# Substitutions in a nanobody against a DUF86 domain-containing protein

Target, a DUF86 domain-containing protein from Alphaproteobacteria (the sequence may be one domain of it): MVRRSHRLRLLDMAAQMAAIEAAVAGRDADALRQDWLLRSAVERGVEVISEASRHLDPALTAAHPEVPWRRVADIGNWMRHAYEQVDPALILAVVTDHFPALAHAVSVMLAQTPED

Starting nanobody (VHH), numbered sequentially along the chain: QVQLVESGGGLVQAGGSLRLSCAASRRTSGSLDMAWFRQAPGKEREFVAKIEWFDGRTTYGDSVKGRFTISRDKGKNTVYLQMDSLKPEDTAVYYCAALTTLVDGVRVEYYNYWGQGTQVTVSS

Folding the sequences together gives this model.
């Protein structure tokens, strides 16, 4: 039970990271400011990643200290409750600076969480 | 670009208090983690305090915990450092710094933007 639910969380994270990276490739913060649909899709994807990360097994996340798991979990909570719009520059910085390490960690965790 | 300007430094006797301010030049600075660092003569720049922008969570260096308080006025894009029970060892140039990533740390090299610093001198 925990293994299957955990695996679905990891698959959600991987899919959203890949989609976001493709969607923002070659774009800057102004592009996100000008394109409401793109910005909304990226924000939703980050929220999905953030929420899924909150449900990962602490033993698995502890094996990947290069990922700031607490901050990843916090950004989605902030997006859901923020009075002000999320700064697109912050979103792009998260993608640029943190997705490579996060995607790697997720891929390792997926290999450790096979479907029964 | 974010420009940070510190103020409120000066000379104070041991046991006294000072309040430092750091004004940010852009409204989006309210979505940055903000910190204070300090550098005494002949020493490396050391972490003093951090406030996280989205929930106001604070972190303090061991040498100042219980004596210093960091706070923020999001409406004014300003971060404060209230310094109480000052000691001669607190004498330093105090720097405001900002971080634009999710790195969860207090190391100098993590911070992207820096002010020019304000001198605090605590006389015995």
């Amino acid at each position: 039970m925990v293994r299957r639910s955990h695996r679905l969380r990891l698959l959600d994270m991987a899919a959203q990271m890949a989609a976001i990276e493709a969607a923002v490739a070659g774009r800057d913060a102004d592009a996100l400011r000008q394109d409401w649909l793109l910005r909304s899709a990226v924000e939703r994807g980050v929220e999905v990643i953030s929420e899924a990360s909150r449900h990962l097994d602490p033993a698995l996340t502890a094996a990947h200290p290069e990922v700031p798991w607490r901050r990843v979990a916090d950004i989605g909570n902030w997006m859901r409750h923020a009075y002000e719009q999320v700064d697109p520059a912050l979103i792009l910085a998260v993608v640029t600076d943190h997705f490579p390490a996060l995607a790697h960690a997720v891929s390792v965790m997926l290999a450790q969480t096979p479907e029964d | 670009q974010v420009q940070l300007v510190e103020s409120g430094g000066g000379l104070v006797q041991a046991g006294g208090s000072l309040r430092l301010s750091c004004a940010a030049s852009r409204r989006t600075s309210g979505s940055l983690d903000m910190a204070w660092f300090r550098q005494a003569p002949g020493k490396e720049r050391e972490f003093v305090a951090k406030i996280e922008w989205f929930d106001g969570r604070t972190t303090y260096g061991d040498s100042v915990k219980g004596r210093f308080t960091i706070s923020r006025d999001k409406g004014k894009n300003t971060v404060y450092l209230q310094m109480d029970s000052l000691k001669p060892e607190d004498t330093a140039v105090y720097y405001c710094a900002a971080l634009t990533t999710l790195v969860d740390g207090v190391r100098v090299e993590y911070y992207n933007y820096w002010g020019q610093g304000t001198q605090v001198t605590v006389s015995s």

Every structure and every effect below was computed, with effects judged from interface scores; nothing was measured in an experiment.

## The CDR1 tip, with its CDR2 and CDR3 neighbours

The first variant is Gly30Leu + Val103Tyr, and it scores above the starting design. Gly30, in CDR1, has no steady contact with the target, whereas Leu30 rests against the target's Asp87. In CDR3, Val103 only grazes the target's Arg71 and His98; Tyr103 lies against His98, and its backbone hydrogen-bonds to Arg71. The binder also shifts, so that its Leu32 gains contact with the target's Trp78 while its Trp53 loses Trp78 and its Arg57 loses Arg70. The added side-chain surface probably helps, but the two substitutions are not separated here. Both carry forward into the new baseline.

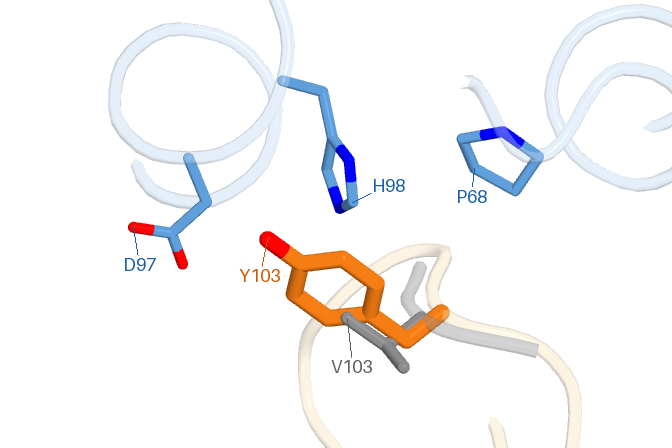
Close-up of Val103Tyr near target residues Pro68, Asp97 and His98, with the old side chain gray, the new one orange and the target's residues blue. Here and below, any dashes link polar atoms that lie close in one sampled model; a bond that most other predictions lack is treated as absent in the text.

Next comes Ser29Asn, alone in CDR1. It is predicted to be harmless, scoring level with the baseline, which stays as it was. Ser29 makes only a light touch on the target's Glu84, and Asn29 makes an equally light one on Asp87. One small polar side chain replaces another at a spot with little contact, which likely explains the flat result.

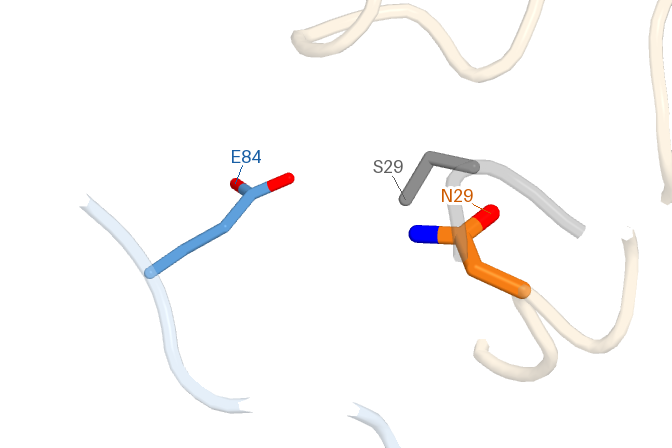
Close-up of Ser29Asn near the target's Glu84.

Ser29Asn + Phe54Trp adds a CDR2 substitution to the same CDR1 one. This variant also scores about the same as the baseline, which is kept. Asn29 now has no steady contact. Phe54 sits against the target's Trp78 and Ala82; Trp54 holds on to Trp78 but gives up Ala82, while the binder's Arg57 gains contact with Arg70. One aromatic ring stands in for another, so a small net effect is plausible.

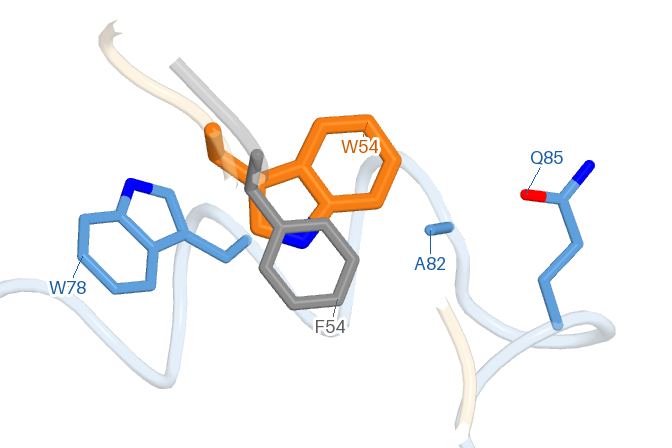
Close-up of Phe54Trp near the target's Trp78, Ala82 and Gln85.

## CDR2 and CDR1 around Trp78

Asp55Gly + Leu102Phe pairs a CDR2 substitution with one in CDR3, and it scores below the baseline, which does not change. Asp55 touches the target's Trp78 only lightly, and Gly55 has no steady contact. Leu102 nestles among the target's Arg71, Val72, Ile75, Val94 and His98, and its backbone hydrogen-bonds to His98. Phe102 reaches Leu90 but loses Val72 and His98, including that hydrogen bond. The binder shifts: Glu52 gains a salt bridge and packing with Arg71, and Trp53 gains Trp78, while Leu30 loses Asp87 and Leu32 loses Trp78. The larger Phe102 may fit less well, though the pairing leaves the cause open.

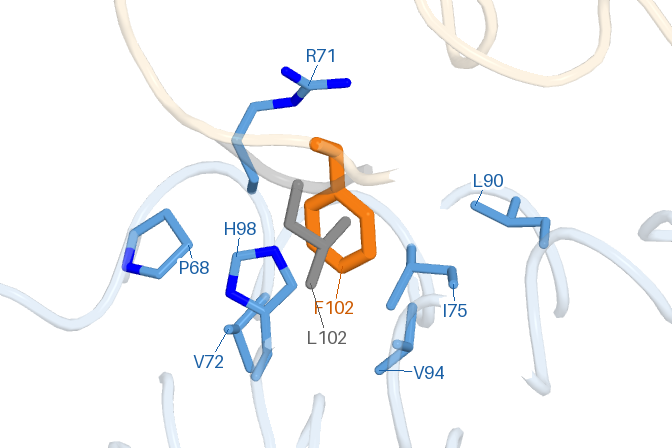
Close-up of Leu102Phe near the target's Pro68, Arg71, Val72, Ile75, Leu90, Val94 and His98.

Phe54Trp is then tried by itself. It is predicted to be neither helpful nor harmful, and the baseline stands. The contacts change just as they did alongside Asn29: Trp54 keeps the target's Trp78 and loses Ala82, and the binder's Arg57 settles against Arg70. Gains and losses seem to balance.

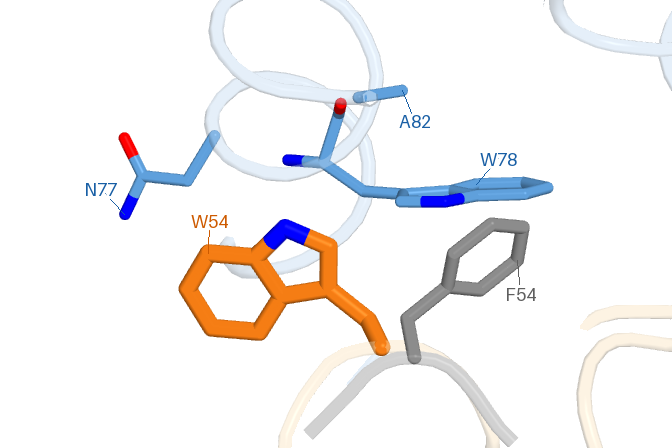
Close-up of Phe54Trp near the target's Asn77, Trp78 and Ala82.

Leu32Met, in CDR1, also scores on a par with the baseline and is not adopted. Leu32 rests against the target's Trp78 and Leu90. Met32 keeps both and adds Arg71, but the neighbouring Leu30 loses its contact with Asp87. Methionine and leucine are both hydrophobic and similar in size, so a near-neutral exchange is unsurprising.

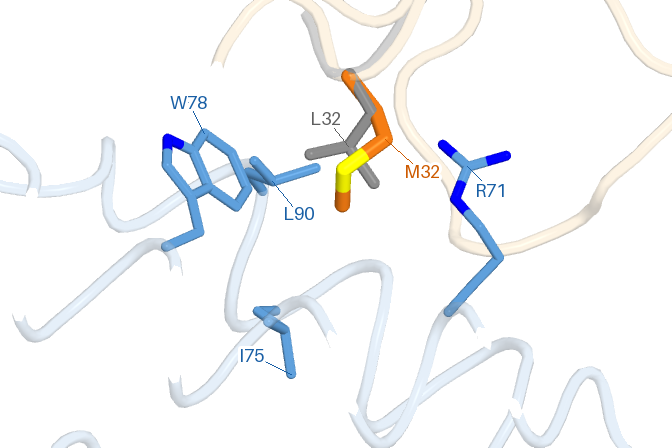
Close-up of Leu32Met near the target's Arg71, Ile75, Trp78 and Leu90.

## Leu102 and the acidic residues facing Arg70 and Arg71

Leu102Trp + Asp104Tyr changes two CDR3 positions and scores far below the baseline, which is retained. Before the change, Leu102 fills its mostly hydrophobic site, and Asp104 forms salt bridges with the target's Arg70 and Arg71. Afterwards the model gives no placement reliable enough to read contacts from. Tyrosine cannot replace the negative charge of Asp104, which may be part of the problem, but the much larger Trp102 arrives at the same time and neither can be blamed alone.

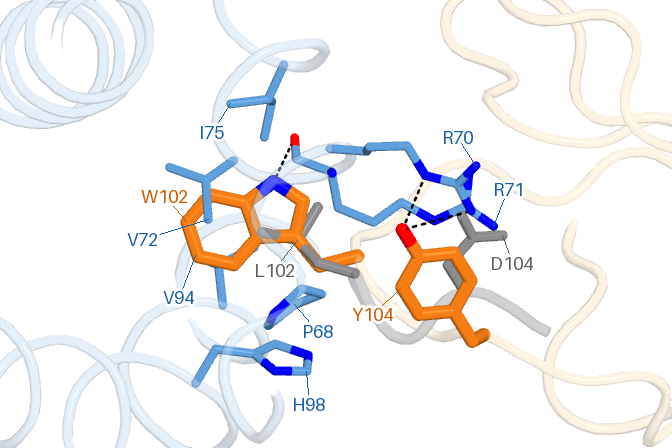
Close-up of Leu102Trp and Asp104Tyr near the target's Pro68, Arg70, Arg71, Val72, Ile75, Val94 and His98.

Leu30Met + Arg57Pro + Leu102Tyr touches all three CDRs. It scores below the baseline, so none of it is kept. The binder is placed differently on the target. Met30 leaves Asp87 for Leu90, and Pro57 only brushes Arg70, which Arg57 had faced as a like charge. Tyr102 sits against Glu66, Val67, Pro68 and Arg71, away from most of the old Leu102 site. A bulkier, more polar side chain may suit that site poorly, but with three changes this remains a guess.

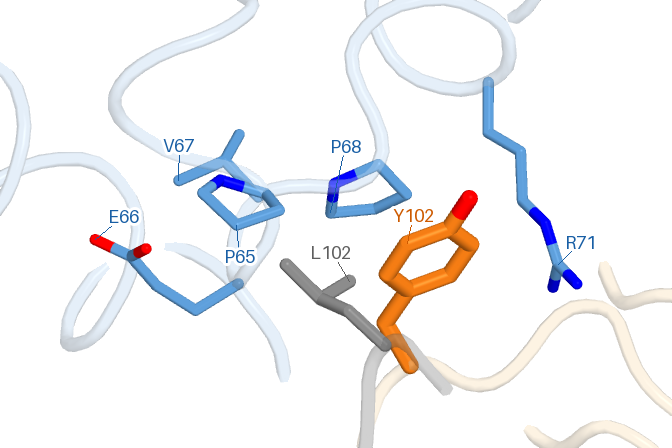
Close-up of Leu102Tyr near the target's Pro65, Glu66, Val67, Pro68 and Arg71, with the old binder laid onto the new pose.

Asp33Gly + Asp55Tyr + Leu102Asp is predicted to be strongly harmful, and the baseline is unchanged. Asp33, in CDR1, forms a salt bridge with the target's Arg71, which Gly33 cannot make. Asp55 had only a slight contact with Trp78, and Leu102 had its full set of neighbours. No dependable placement comes back for any of the three new residues. Losing the charge at 33 and putting one among hydrophobic neighbours at 102 are both plausible causes, not separated here.

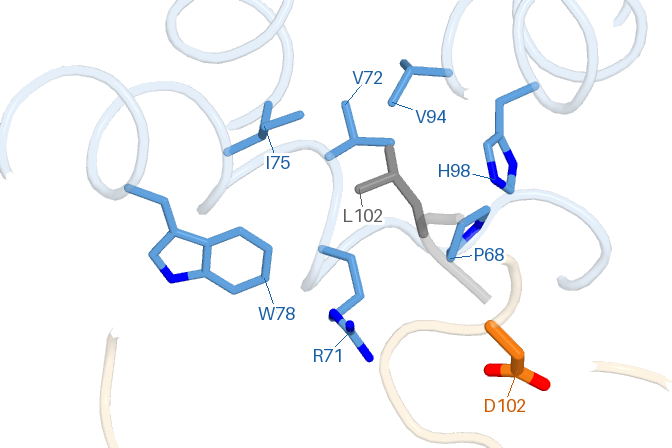
Close-up of Leu102Asp near the target's Pro68, Arg71, Val72, Ile75, Trp78, Val94 and His98, with the variant laid onto the earlier design's pose.

Asp33Trp tests that CDR1 position alone. The result is again far below the baseline, which remains in place. The aspartate's salt bridge with the target's Arg71 is the contact at stake, and the model offers no trustworthy position for Trp33. Because this is a single substitution, the predicted loss belongs to it. Replacing a negative charge with a large neutral ring opposite an arginine is the likely reason.

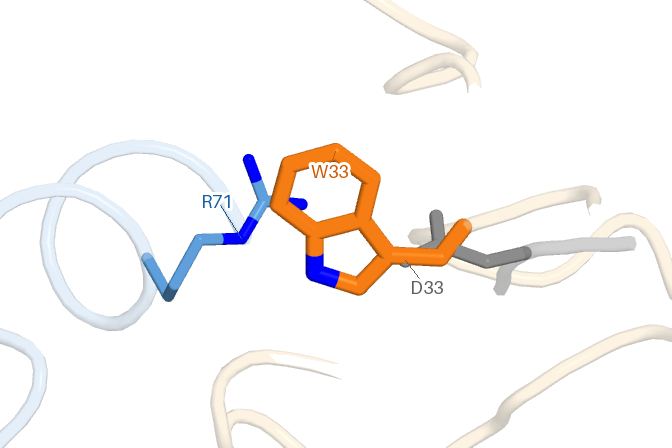
Close-up of Asp33Trp near the target's Arg71.

## CDR1 and CDR2 from Glu84 to Trp78

Ser29Asn + Leu30Ala + Leu32Met reworks CDR1, and this variant scores above the baseline, so all three substitutions carry forward. Asn29 now lies against the target's Glu84, its side chain hydrogen-bonds to the backbone of Gln85, and its backbone pairs with that of Asp87. Ala30 keeps the contact with Asp87 despite being smaller than leucine. Met32 touches Arg71, Trp78 and Leu90, as it did when tried alone. Asn29 and Met32 were each neutral by themselves, and Ala30 has not been isolated, so the gain is best credited to the combination. The smaller residue at 30 may give Asn29 room to engage.

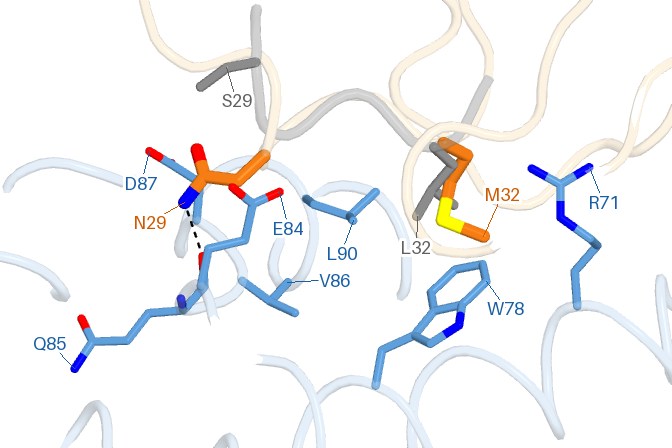
Close-up of Leu32Met and Ser29Asn near the target's Arg71, Trp78, Glu84, Gln85, Val86, Asp87 and Leu90.

Phe54Trp returns on this new baseline. Here it is predicted to be helpful, and it becomes part of the baseline. Phe54 had rested on the target's Trp78 alone; Trp54 covers Trp78 and also reaches Asp74 and Asn77. Elsewhere in the binder, Arg27 gains Arg33, Asn29 gains Asp87 and Trp53 gains Trp78. The larger aromatic surface probably pays off now because it adds contacts, whereas on the earlier baseline it gave up Ala82. The same substitution can thus be neutral or useful depending on its surroundings.

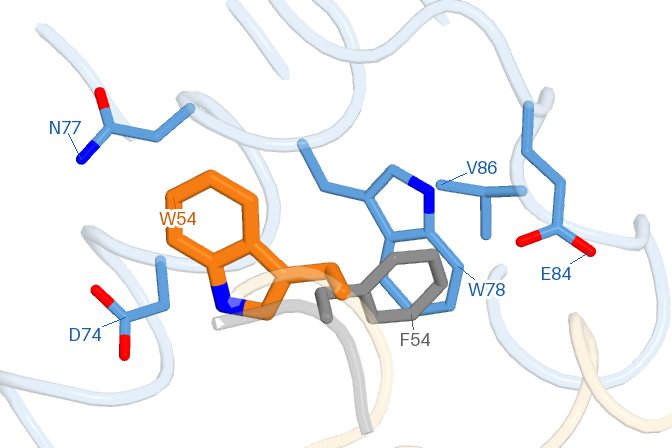
Close-up of Phe54Trp near the target's Asp74, Asn77, Trp78, Glu84 and Val86.

## The CDR3 loop and the edge of CDR2

Leu99Val + Thr100Ile + Tyr103Leu alters three CDR3 residues and scores far below the baseline, which is kept. Leu99 only skims the target's Arg71, and Thr100 does the same with Leu90 and Ala93. Tyr103 does more: its backbone hydrogen-bonds to Arg71, its side chain hydrogen-bonds to the backbone of Asp97, and it lies against His98. Leucine has no polar group to replace that side-chain bond, but the lack of a reliable placement leaves the cause uncertain.

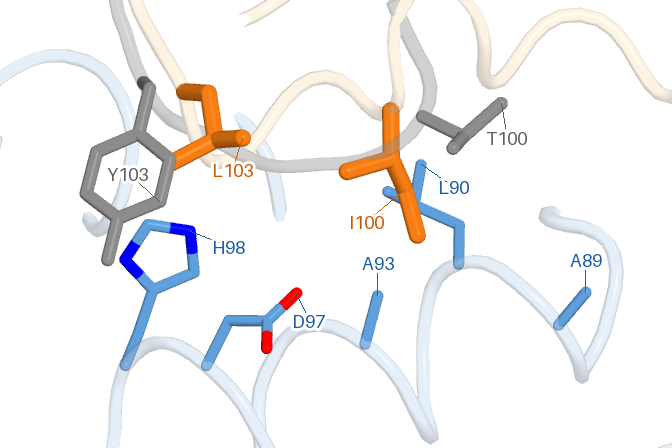
Close-up of Tyr103Leu and Thr100Ile near the target's Ala89, Leu90, Ala93, Asp97 and His98, with the variant laid onto the earlier design's pose.

Thr101Asp + Tyr103His scores below the baseline, and neither substitution is retained. Thr101 rests on the target's Asp97 and His98. Asp101 stays against Asp97 and hydrogen-bonds to His98, but it brings a second negative charge next to Asp97. His103 keeps only the backbone hydrogen bond to Arg71. The binder's Asp104 gains a salt bridge with Arg71, while Leu102 loses its backbone hydrogen bonds to Arg71 and His98. Repulsion between the two aspartates may contribute, though the pair is not split.

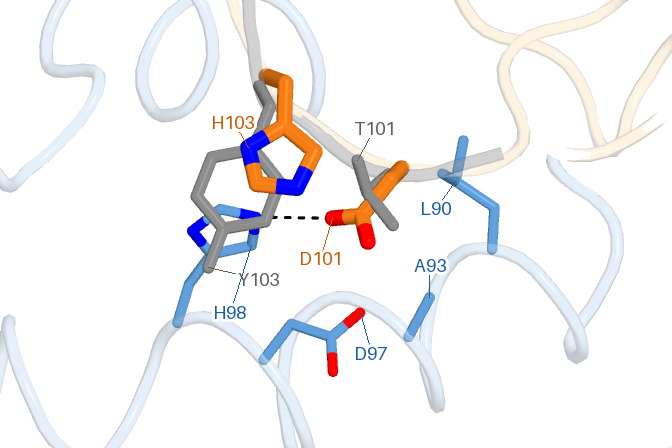
Close-up of Thr101Asp and Tyr103His near the target's Leu90, Ala93, Asp97 and His98.

Thr28Asn + Leu102Ser + Gly105Asp, spanning CDR1 and CDR3, lands far below the baseline, which holds. Thr28 and Gly105 have only faint contacts, with the target's Glu84 and Arg71 respectively. Leu102 is the heavily engaged member of the trio, and serine is smaller and polar, a poor match for Val72, Ile75 and Val94. That makes it a reasonable suspect, but no placement is firm enough to confirm it.

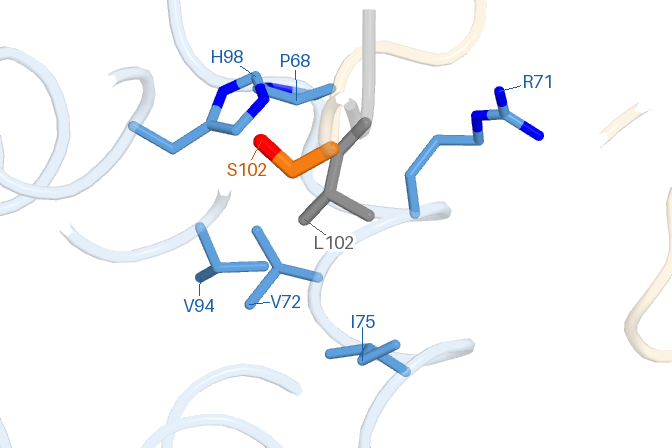
Close-up of Leu102Ser near the target's Pro68, Arg71, Val72, Ile75, Val94 and His98, with the variant laid onto the earlier design's pose.

Tyr103Val, a single substitution back to the starting residue, is predicted to be harmless: it scores about the same as the baseline, which remains. Val103 keeps the backbone hydrogen bond to the target's Arg71 but loses the side-chain bond to Asp97's backbone and the contact with His98. Thr101 also lets go of Asp97. In exchange, the binder's Asp104 gains a salt bridge with Arg71, which may offset the losses. Tyrosine at 103 therefore looks optional in this context.

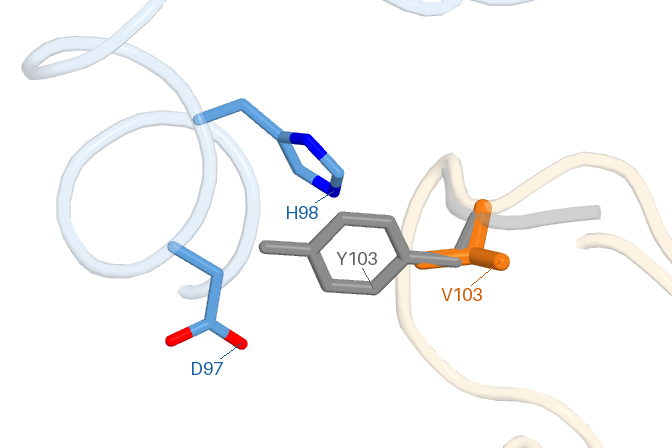
Close-up of Tyr103Val near the target's Asp97 and His98.

Glu52Leu + Leu102Gln + Gly105Tyr scores far below the baseline and leaves it untouched. Glu52, in CDR2, forms salt bridges with the target's Arg70 and Arg71, although it also sits near the like-charged Asp74. Leucine removes that charge pairing, and Gln102 puts a polar group among hydrophobic neighbours. Either could be costly, Gly105Tyr adds a third unknown, and the model cannot place the new side chains with confidence.

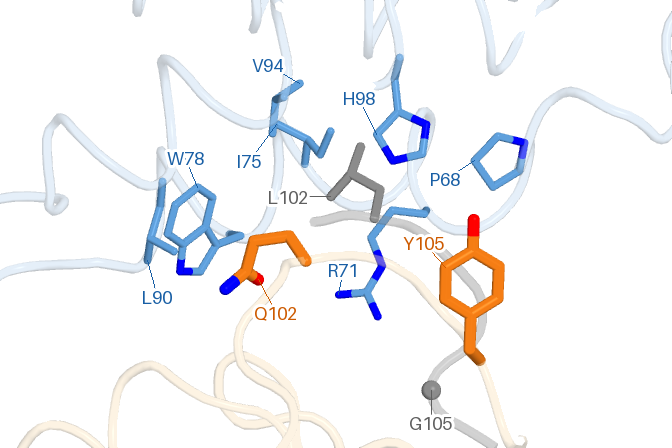
Close-up of Leu102Gln and Gly105Tyr near the target's Pro68, Arg71, Ile75, Trp78, Leu90, Val94 and His98.

Met32Glu + Asp33His + Leu102Ile is likewise predicted to be severely harmful, and the baseline persists. Met32 loses its hydrophobic character where it meets Trp78 and Leu90, and Asp33 loses the negative charge that pairs with the target's Arg71. Ile102 is the mildest change by chemistry, being hydrophobic and the same size as leucine, but its own effect cannot be read from this trio. The loss of charge at 33 fits what Asp33Trp showed alone.

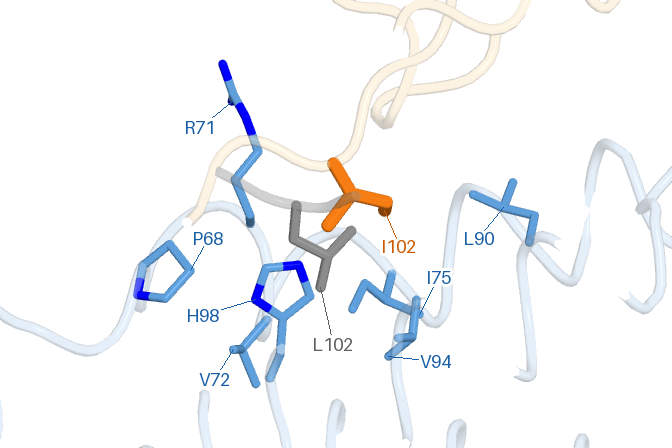
Close-up of Leu102Ile near the target's Pro68, Arg71, Val72, Ile75, Leu90, Val94 and His98.

Arg57Phe, a single CDR2 substitution, falls far below the baseline and is not carried forward. Arg57 lies against the target's Arg70 even though both are positively charged. Removing that repulsion might be expected to help, so the contacts do not explain the size of the predicted loss. Phe57 has no reliable placement either.

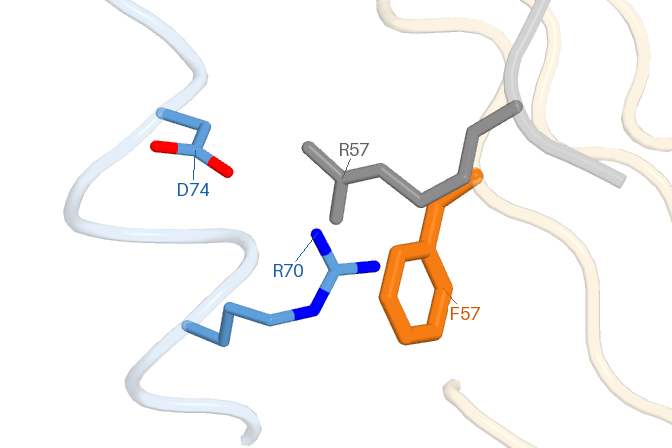
Close-up of Arg57Phe near the target's Arg70 and Asp74.

## The best design and what this target wants

The best design is therefore the baseline reached with Phe54Trp on the reworked CDR1. It differs from the start by Ser29Asn, Gly30Ala, Leu32Met, Phe54Trp and Val103Tyr, and it scores far above it.

Best design: QVQLVESGGGLVQAGGSLRLSCAASRRTNASMDMAWFRQAPGKEREFVAKIEWWDGRTTYGDSVKGRFTISRDKGKNTVYLQMDSLKPEDTAVYYCAALTTLYDGVRVEYYNYWGQGTQVTVSS

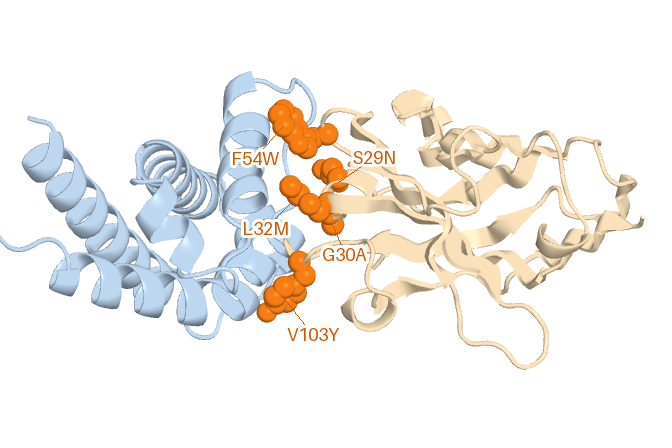
The whole final complex, with the target pale blue, the binder pale orange and the side chains that differ from the start shown as orange spheres.

The predictions favor a binder that sets negative charge against the target's Arg70 and Arg71. Asp33 is the clearest case, since replacing it alone is strongly harmful and every variant lacking it does badly. Glu52 and Asp104 appear to play similar roles, but they were only replaced alongside other residues.

Around the target's Trp78, the predictions favor aromatic side chains at 53 and 54 and a hydrophobic one at 32. Tryptophan at 54 is worth having once CDR1 is arranged to suit it. Asparagine at 29, with a small alanine at 30, goes with hydrogen bonding near Gln85 and Asp87, a benefit seen only in combination.

Leucine is the safest choice at 102, among Val72, Ile75 and Val94. No replacement there did well, whether larger, smaller, polar or charged, yet each came with other changes, so the evidence is suggestive. At 103, tyrosine and valine score alike on the final design.

What to avoid, on these predictions, is losing the acidic residue at 33 or replacing Arg57 with phenylalanine. More tentatively, it also seems wise not to add negative charge beside the target's Asp97, or to disturb Leu102 while changing its neighbours.